User: The target is dTDP-4-dehydrorhamnose 3,5-epimerase from Gammaproteobacteria, possibly just one domain of it.

Target sequence: MGESVDNIIKYISLKKISHPLGDVWHAIKSSDSEYVGFGEAYFSFIKKGKIKGWKKHKKATLNLIVPVGEIKFFAYDEEQEDKHSKLSSFTLSEENYFRLTVPSGIWLAFKGLKERNMLLNVSDYSHDPSEVEAIEIENFPINLND

Starting binder, a 68-residue minibinder: HRRRRLSPVQRAFVQAAIRGYRRKHGRADVADLLALARGERGRRYLPPSTAAALDGLDDDQIAALLRQ

Backbone model:
Amino acid sequence: MGESVDNIIKYISLKKISHPLGDVWHAIKSSDSEYVGFGEAYFSFIKKGKIKGWKKHKKATLNLIVPVGEIKFFAYDEEQEDKHSKLSSFTLSEENYFRLTVPSGIWLAFKGLKERNMLLNVSDYSHDPSEVEAIEIENFPINLND
Amino acid sequence: HRRRRLSPVQRAFVQAAIRGYRRKHGRADVADLLALARGERGRRYLPPSTAAALDGLDDDQIAALLRQ
Repeated sequence: MGESVDNIIKYISLKKISHPLGDVWHAIKSSDSEYVGFGEAYFSFIKKGKIKGWKKHKKATLNLIVPVGEIKFFAYDEEQEDKHSKLSSFTLSEENYFRLTVPSGIWLAFKGLKERNMLLNVSDYSHDPSEVEAIEIENFPINLND
Repeated sequence: HRRRRLSPVQRAFVQAAIRGYRRKHGRADVADLLALARGERGRRYLPPSTAAALDGLDDDQIAALLRQ
């Protein structure tokens, strides 16, 4: 069954709870169906117009949230046969507040859209370079600079 | 006995790697492409599965990839 990247990546709306003393923005709970375990969590920053990637995790599932700024994520699944099913993009921001769950085996790149952009990643594996594949932006078959 | 072939996706990665290598180094020959397949130029060009498939091609197939 060929399945587009849109159906493999989970794109989940997150709650912002208004409060007079300061709002609470939800991120991830152990009861979420997308949660498959905890290995590490970290913040990553990206400047406006800059692109990081391409990286593919062979084991790790990533849970990505953008609480500051705006980041456009590009997901490429080399195992899909149909050209239109291989690539998709998702824009996460303070105003478009979602969690993006990226399973293992998906190539990921992302571009900063505001002056200051920060993502939170909650992964089910601790950092292990041996499970990560990387290809420079300019050497990947998808051209993100056009 | 059948010759090995690259899938369309594997071919796309190889062609992108050749273009990237030429952009950086000015040229790419058979020895360069084989070095990429064996990881001698690092993983920044090809996924490991594509590298393995490329390494399984014969000399004529390698040369044909460079002519495109």

Where is the site?

Reply: It includes the target's strand residues Y76, W107 and E133 to I135, along with E78, E136, E138, N139, F140 and P141. The binder meets it with its first helix and the stretch from R44 to P48. Every verdict on binding comes from a computed assessment of the interface, and the structures too are predicted rather than measured.

User: Take the starting design as the parent. Would it bind better or worse after the swaps V9F and A12M?

Reply: Worse, by prediction. The binder's V9 rests against the target's E78, and A12 grazes the target's P141. With both enlarged, the design has no reliable pose. Crowding is plausible, but either swap could be responsible.

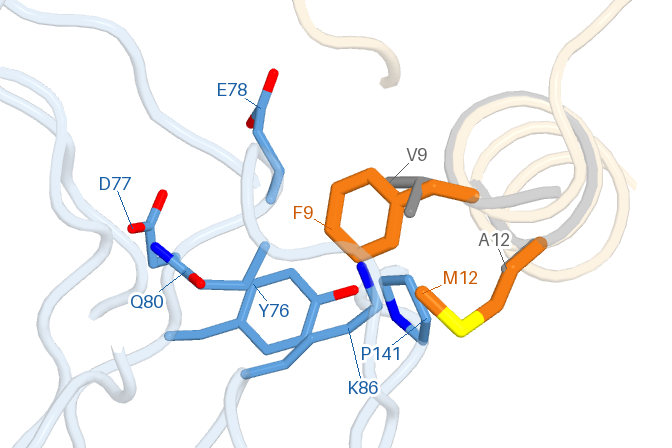
V9F and A12M near the target's E78, K86 and P141, with old side chains gray, new ones orange and target residues blue. Throughout, dashed lines are the polar contacts of just the one model drawn; some don't hold up in repeat predictions, and the text doesn't count them.

User: Does a design with F13M and R23Y bind less or more avidly than the parent?

Reply: Far less avidly, the prediction says. The parent's F13 nestles among the target's Y76, E78, I135, F140 and P141, while R23 hydrogen-bonds to the backbone of the target's E138. Trading away both the flat ring and the long hydrogen-bond donor leaves no dependable placement.

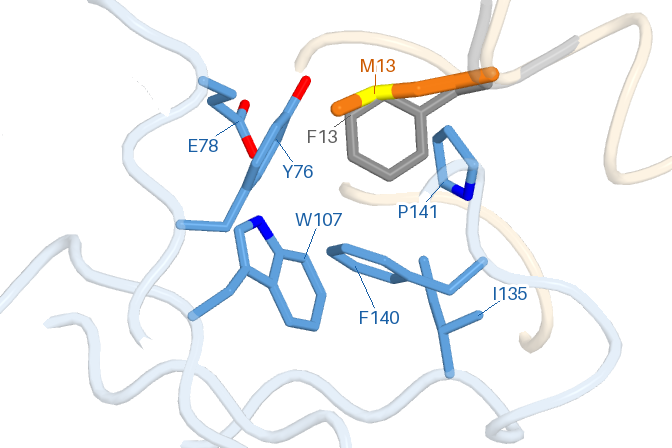
F13M among the target's Y76, I135, F140 and P141.

User: I'm thinking about A12N with P48L. Worth it?

Reply: Probably not; binding is predicted to fall sharply. The binder's A12 only brushes the target's P141, and P48 lies against the target's E133 at the start of a helix. Leucine may be an awkward neighbor for that carboxylate, but the pose is too uncertain to say.

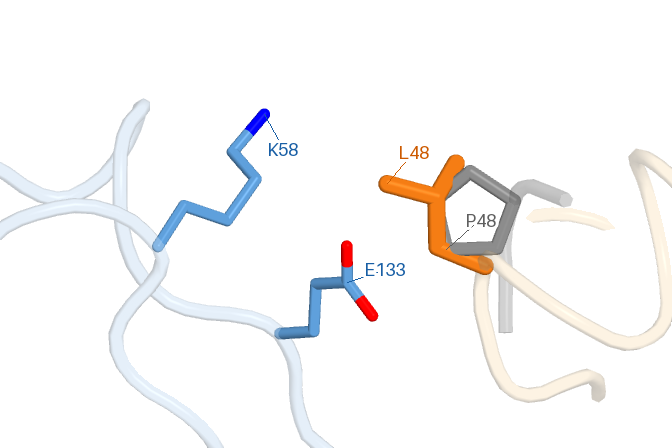
P48L near the target's K58 and E133.

User: Better or worse after R43P and L46R?

Reply: Much worse, apparently, in the model. Both binder loop residues make only glancing contact, R43 with the target's V132 and A134, and L46 with its I135, so the contacts don't explain why the pose becomes unreliable. Proline's rigidity or a newly placed charge might distort the loop.

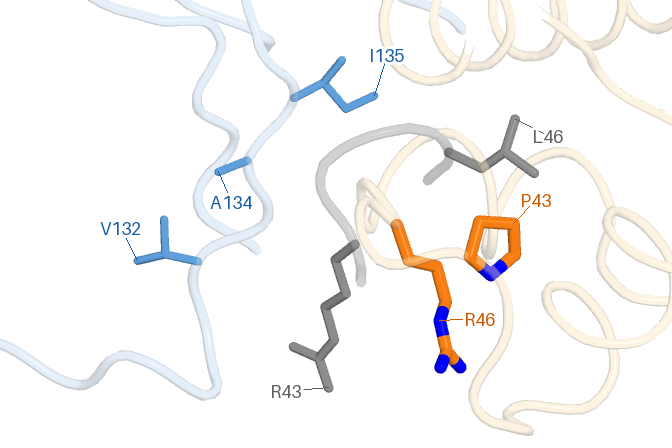
R43P and L46R beside the target's V132, A134 and I135.

User: Is binding less or more avid with F13Y and Y45N?

Reply: It is predicted to be far less avid, with no settled pose. Tyrosine brings a hydroxyl toward the mostly nonpolar target patch around the binder's F13, and asparagine removes the ring that leans on the target's N139. Either could be costly.

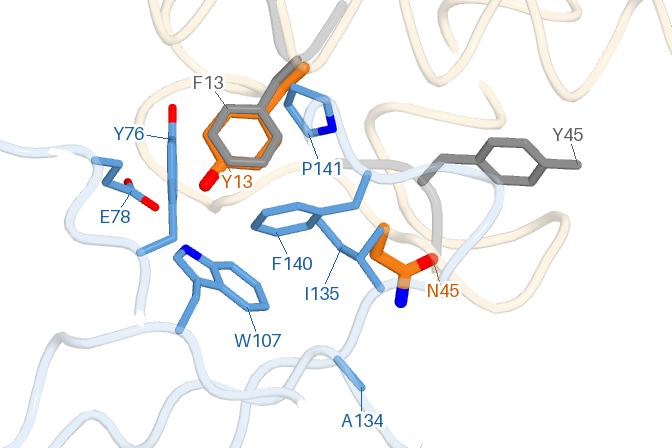
F13Y and Y45N with the target's Y76, W107, I135 and F140.

User: Are R43M and Y45M worth making?

Reply: Probably not; weaker binding is expected, and the placement is uncertain. The binder loses R43's charge near the target's V132 and A134, and Y45's ring against the target's N139. Both designs lacking that ring fare poorly, which suggests it matters, though neither isolates it.

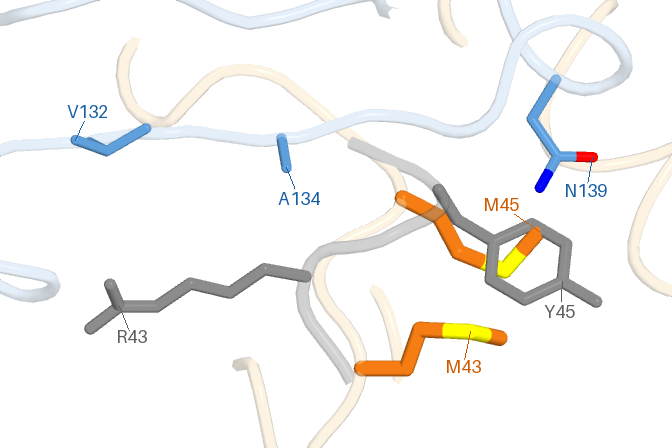
Y45M and R43M near the target's V132, A134 and N139.

User: Would the binder do better or worse with R44K and P48S?

Reply: Better, according to the prediction. Lysine keeps what arginine has: packing, a salt bridge and a backbone hydrogen bond with the target's E136, plus a backbone bond to its N139. Where proline merely touches the target's E133, the binder's S48 hydrogen-bonds to it through both backbone and side chain. Proline lacks those donors, so serine is the likelier source of the gain. This design becomes the parent.

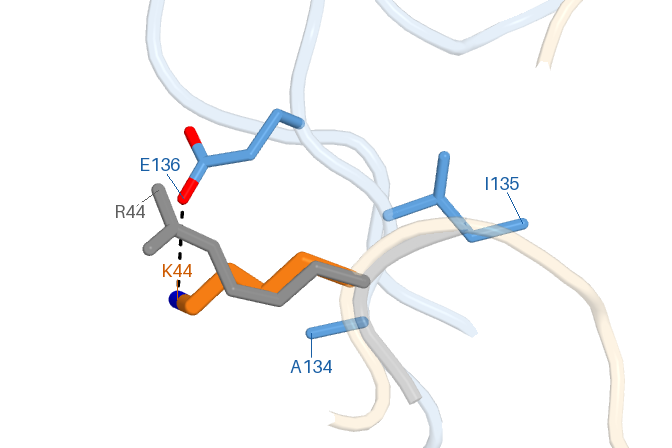
R44K beside the target's A134, I135 and E136.

User: Against that new parent, is F13A with R43L less or more avid?

Reply: Far less avid, as computed, and no trustworthy pose emerges. The binder's R43 only skims the target's A134 and I135, whereas alanine at 13 strips away the ring lying against its Y76, I135, F140 and P141. That lost packing is the stronger suspect.

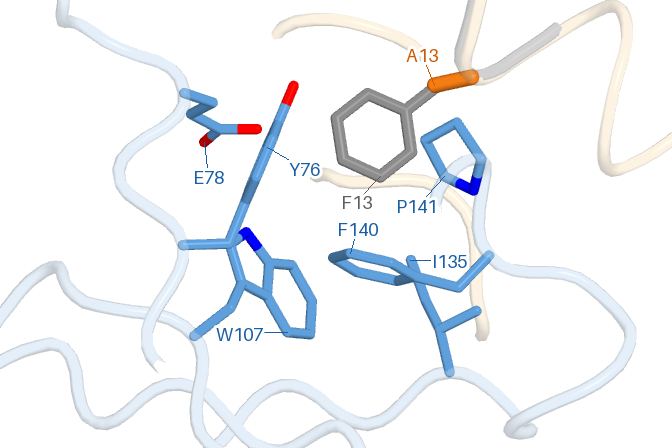
F13A facing the target's Y76, I135, F140 and P141.

User: What about A12F and R23Y? Worth it?

Reply: Probably not; a steep drop is predicted, without a clear pose. Phenylalanine adds bulk where the binder's A12 just reaches the target's P141, and tyrosine again replaces the arginine that bonds to the backbone of the target's E138. R23Y is now common to two poor designs, though always with a partner.

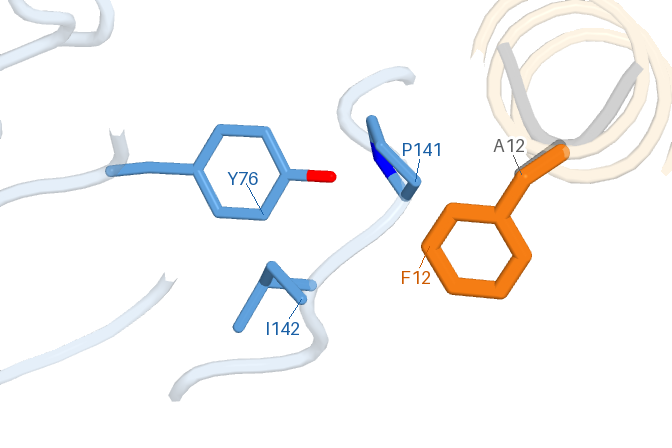
A12F near the target's Y76, P141 and I142.

User: Better or worse after V9T and A16L?

Reply: Much worse, by prediction. In this parent, V9 touches the target's E78 and K86, and A16 sits against its P141. Threonine is about valine's size, while leucine needs much more room than alanine, so crowding at 16 could explain the lack of a stable placement.

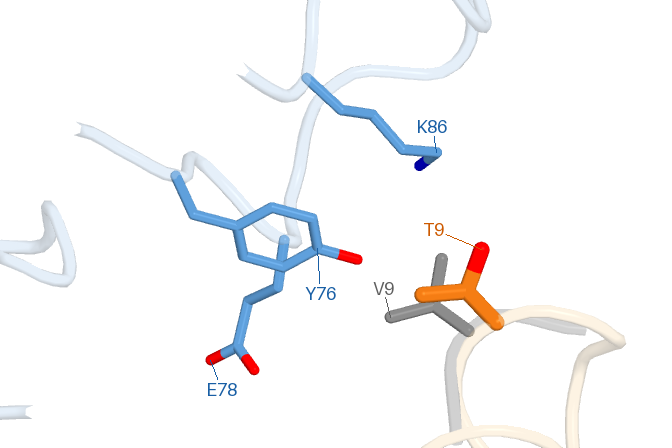
V9T near the target's Y76, E78 and K86.

User: Does S7T with A12E bind less or more avidly?

Reply: More avidly, in the model. The binder's position 7 has no lasting target contact before or after. At 12, a faint touch on the target's P141 gives way to a salt bridge with its K86. Methionine, asparagine and phenylalanine offer no such charge, so the pairing plausibly drives the gain. Both swaps carry into the new parent.

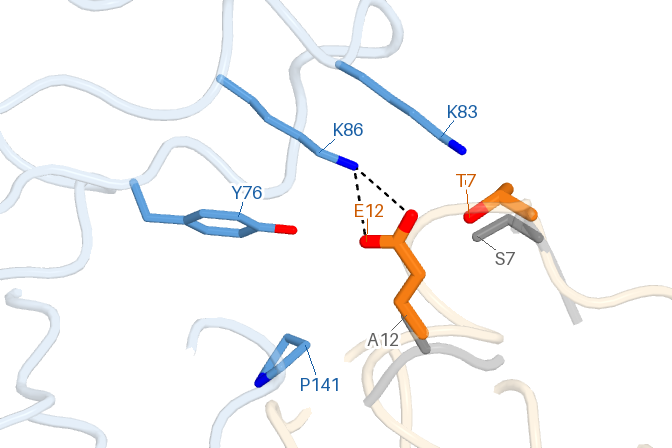
A12E and S7T with the target's Y76, K83, K86 and P141.

User: I'm considering V9T again, now with Q68E. Worth it?

Reply: Probably, yes. A gain in binding is predicted. The binder's T9 keeps valine's contact with the target's E78, adds hydrogen bonds to its E81 and K86, and bonds to E81 through the backbone as well. A small hydroxyl side chain suits this charged edge, while position 68 makes no consistent contact either way. That casts more suspicion on A16L earlier, although the parent differs too. This design is now the parent.

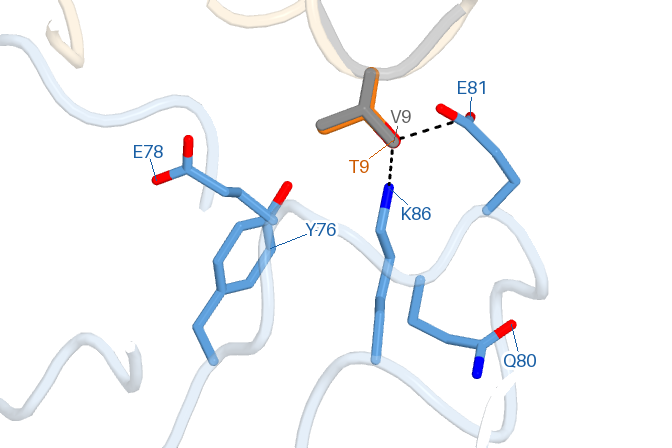
V9T among the target's E78, E81 and K86.

User: Better or worse after P8D and K44R?

Reply: Neither; predicted binding is similar, so the parent stays. The binder's P8 rests on the target's E81, and aspartate puts a like charge beside it. K44 by now only grazes the target's E133, A134 and I135, and arginine adds just a light touch on E136. The expected repulsion is either mild or offset.

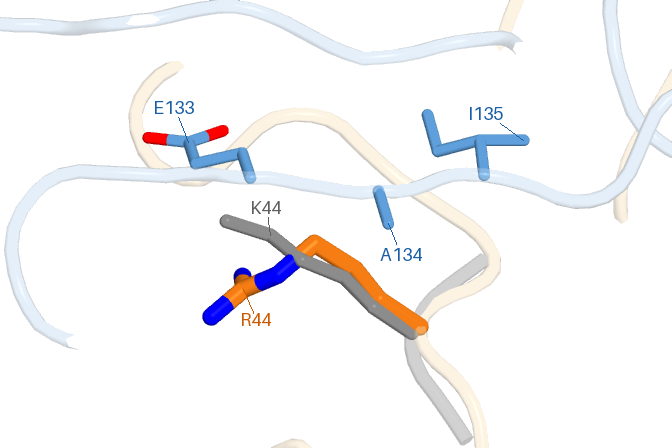
K44R beside the target's E133, A134 and I135.

User: Less or more avid with F13L and K44L?

Reply: Far less avid, the model says, with no convincing pose. Leucine is nonpolar but may not cover the target's Y76, I135, F140 and P141 as the binder's F13 does. The lightly engaged K44 also loses its positive charge near an acidic stretch of the target.

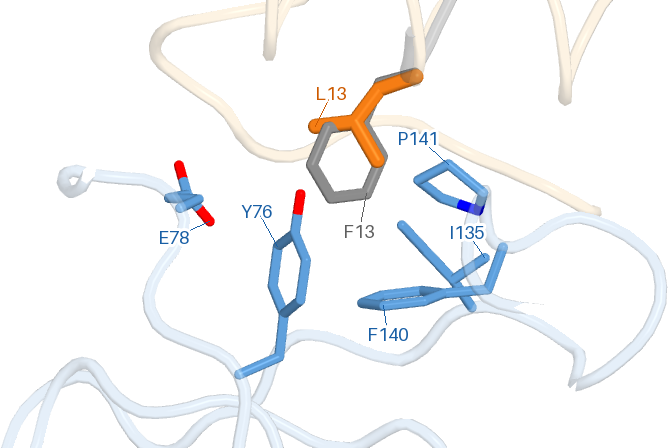
F13L among the target's Y76, I135, F140 and P141.

User: Is T9L with K44N worth it?

Reply: Probably not; binding is predicted to fall a long way. The binder's L9 touches the target's E78 and K86 but gives up threonine's hydrogen bonds, and the binder's T7 and P8 lose their contacts with the target's E81. N44 actually gains packing against the target's E136 and backbone bonds to E136 and N139. The losses around E81 seem to outweigh that.

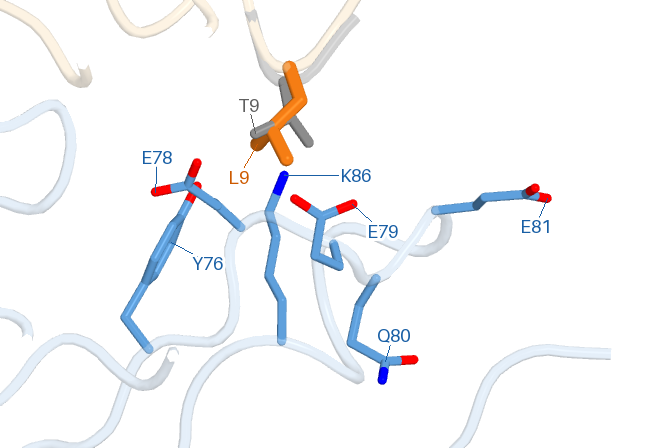
T9L near the target's E78, E81 and K86.

User: Would binding be better or worse after P8R and F13M?

Reply: Much worse, as modelled, and the pose is unresolved. Arginine could in principle pair with the target's E81, which the binder's P8 lies against, but methionine again removes the ring from the target's Y76, I135, F140 and P141. Every design replacing F13 does very poorly, though each carries another swap.

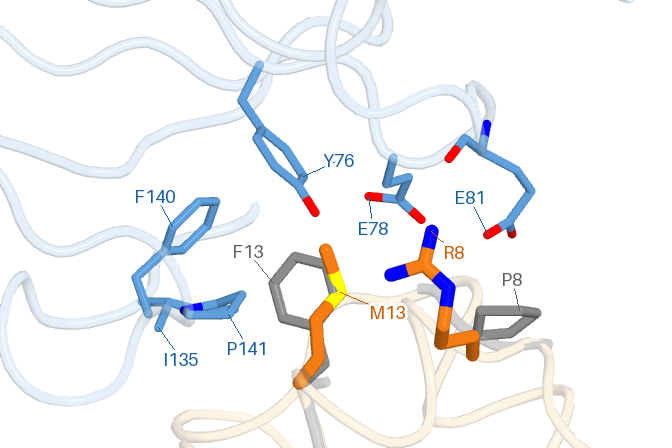
F13M and P8R with the target's Y76, E81, I135 and F140.

User: Which design is best overall?

Reply: The one carrying S7T, V9T, A12E, R44K, P48S and Q68E. It has a confidently modelled interface and is predicted to bind far better than the start.

Final sequence: HRRRRLTPTQREFVQAAIRGYRRKHGRADVADLLALARGERGRKYLPSSTAAALDGLDDDQIAALLRE

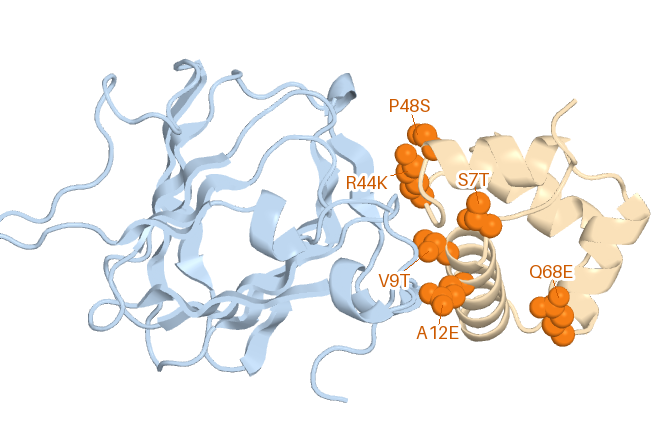
The final complex, with the target pale blue, the binder pale orange and side chains that differ from the start as orange spheres.

User: What does this target want from a binder?

Reply: The predictions favor a nonpolar center surrounded by polar partners. In the center, that means phenylalanine at binder position 13 against the target's Y76, I135, F140 and P141, a small alanine at 16, and P47 against the target's W107 and I135.

At one edge, they favor threonine at 9 bonding to the target's E81 and K86, glutamate at 12 pairing with K86, and T7 bonding to E81. Elsewhere, the binder's S48 and S49 donate hydrogen bonds to the target's E133 and E78, R43 pairs with its E136, R23 bonds to its E138 and N139, and Y45 lies against N139. Position 44 appears to accept lysine or arginine.

They disfavor replacing the binder's F13, R23, R43 or Y45, and putting bulky nonpolar side chains at 9, 12, 16 or 48. Since the swaps come in pairs, these preferences remain inferences.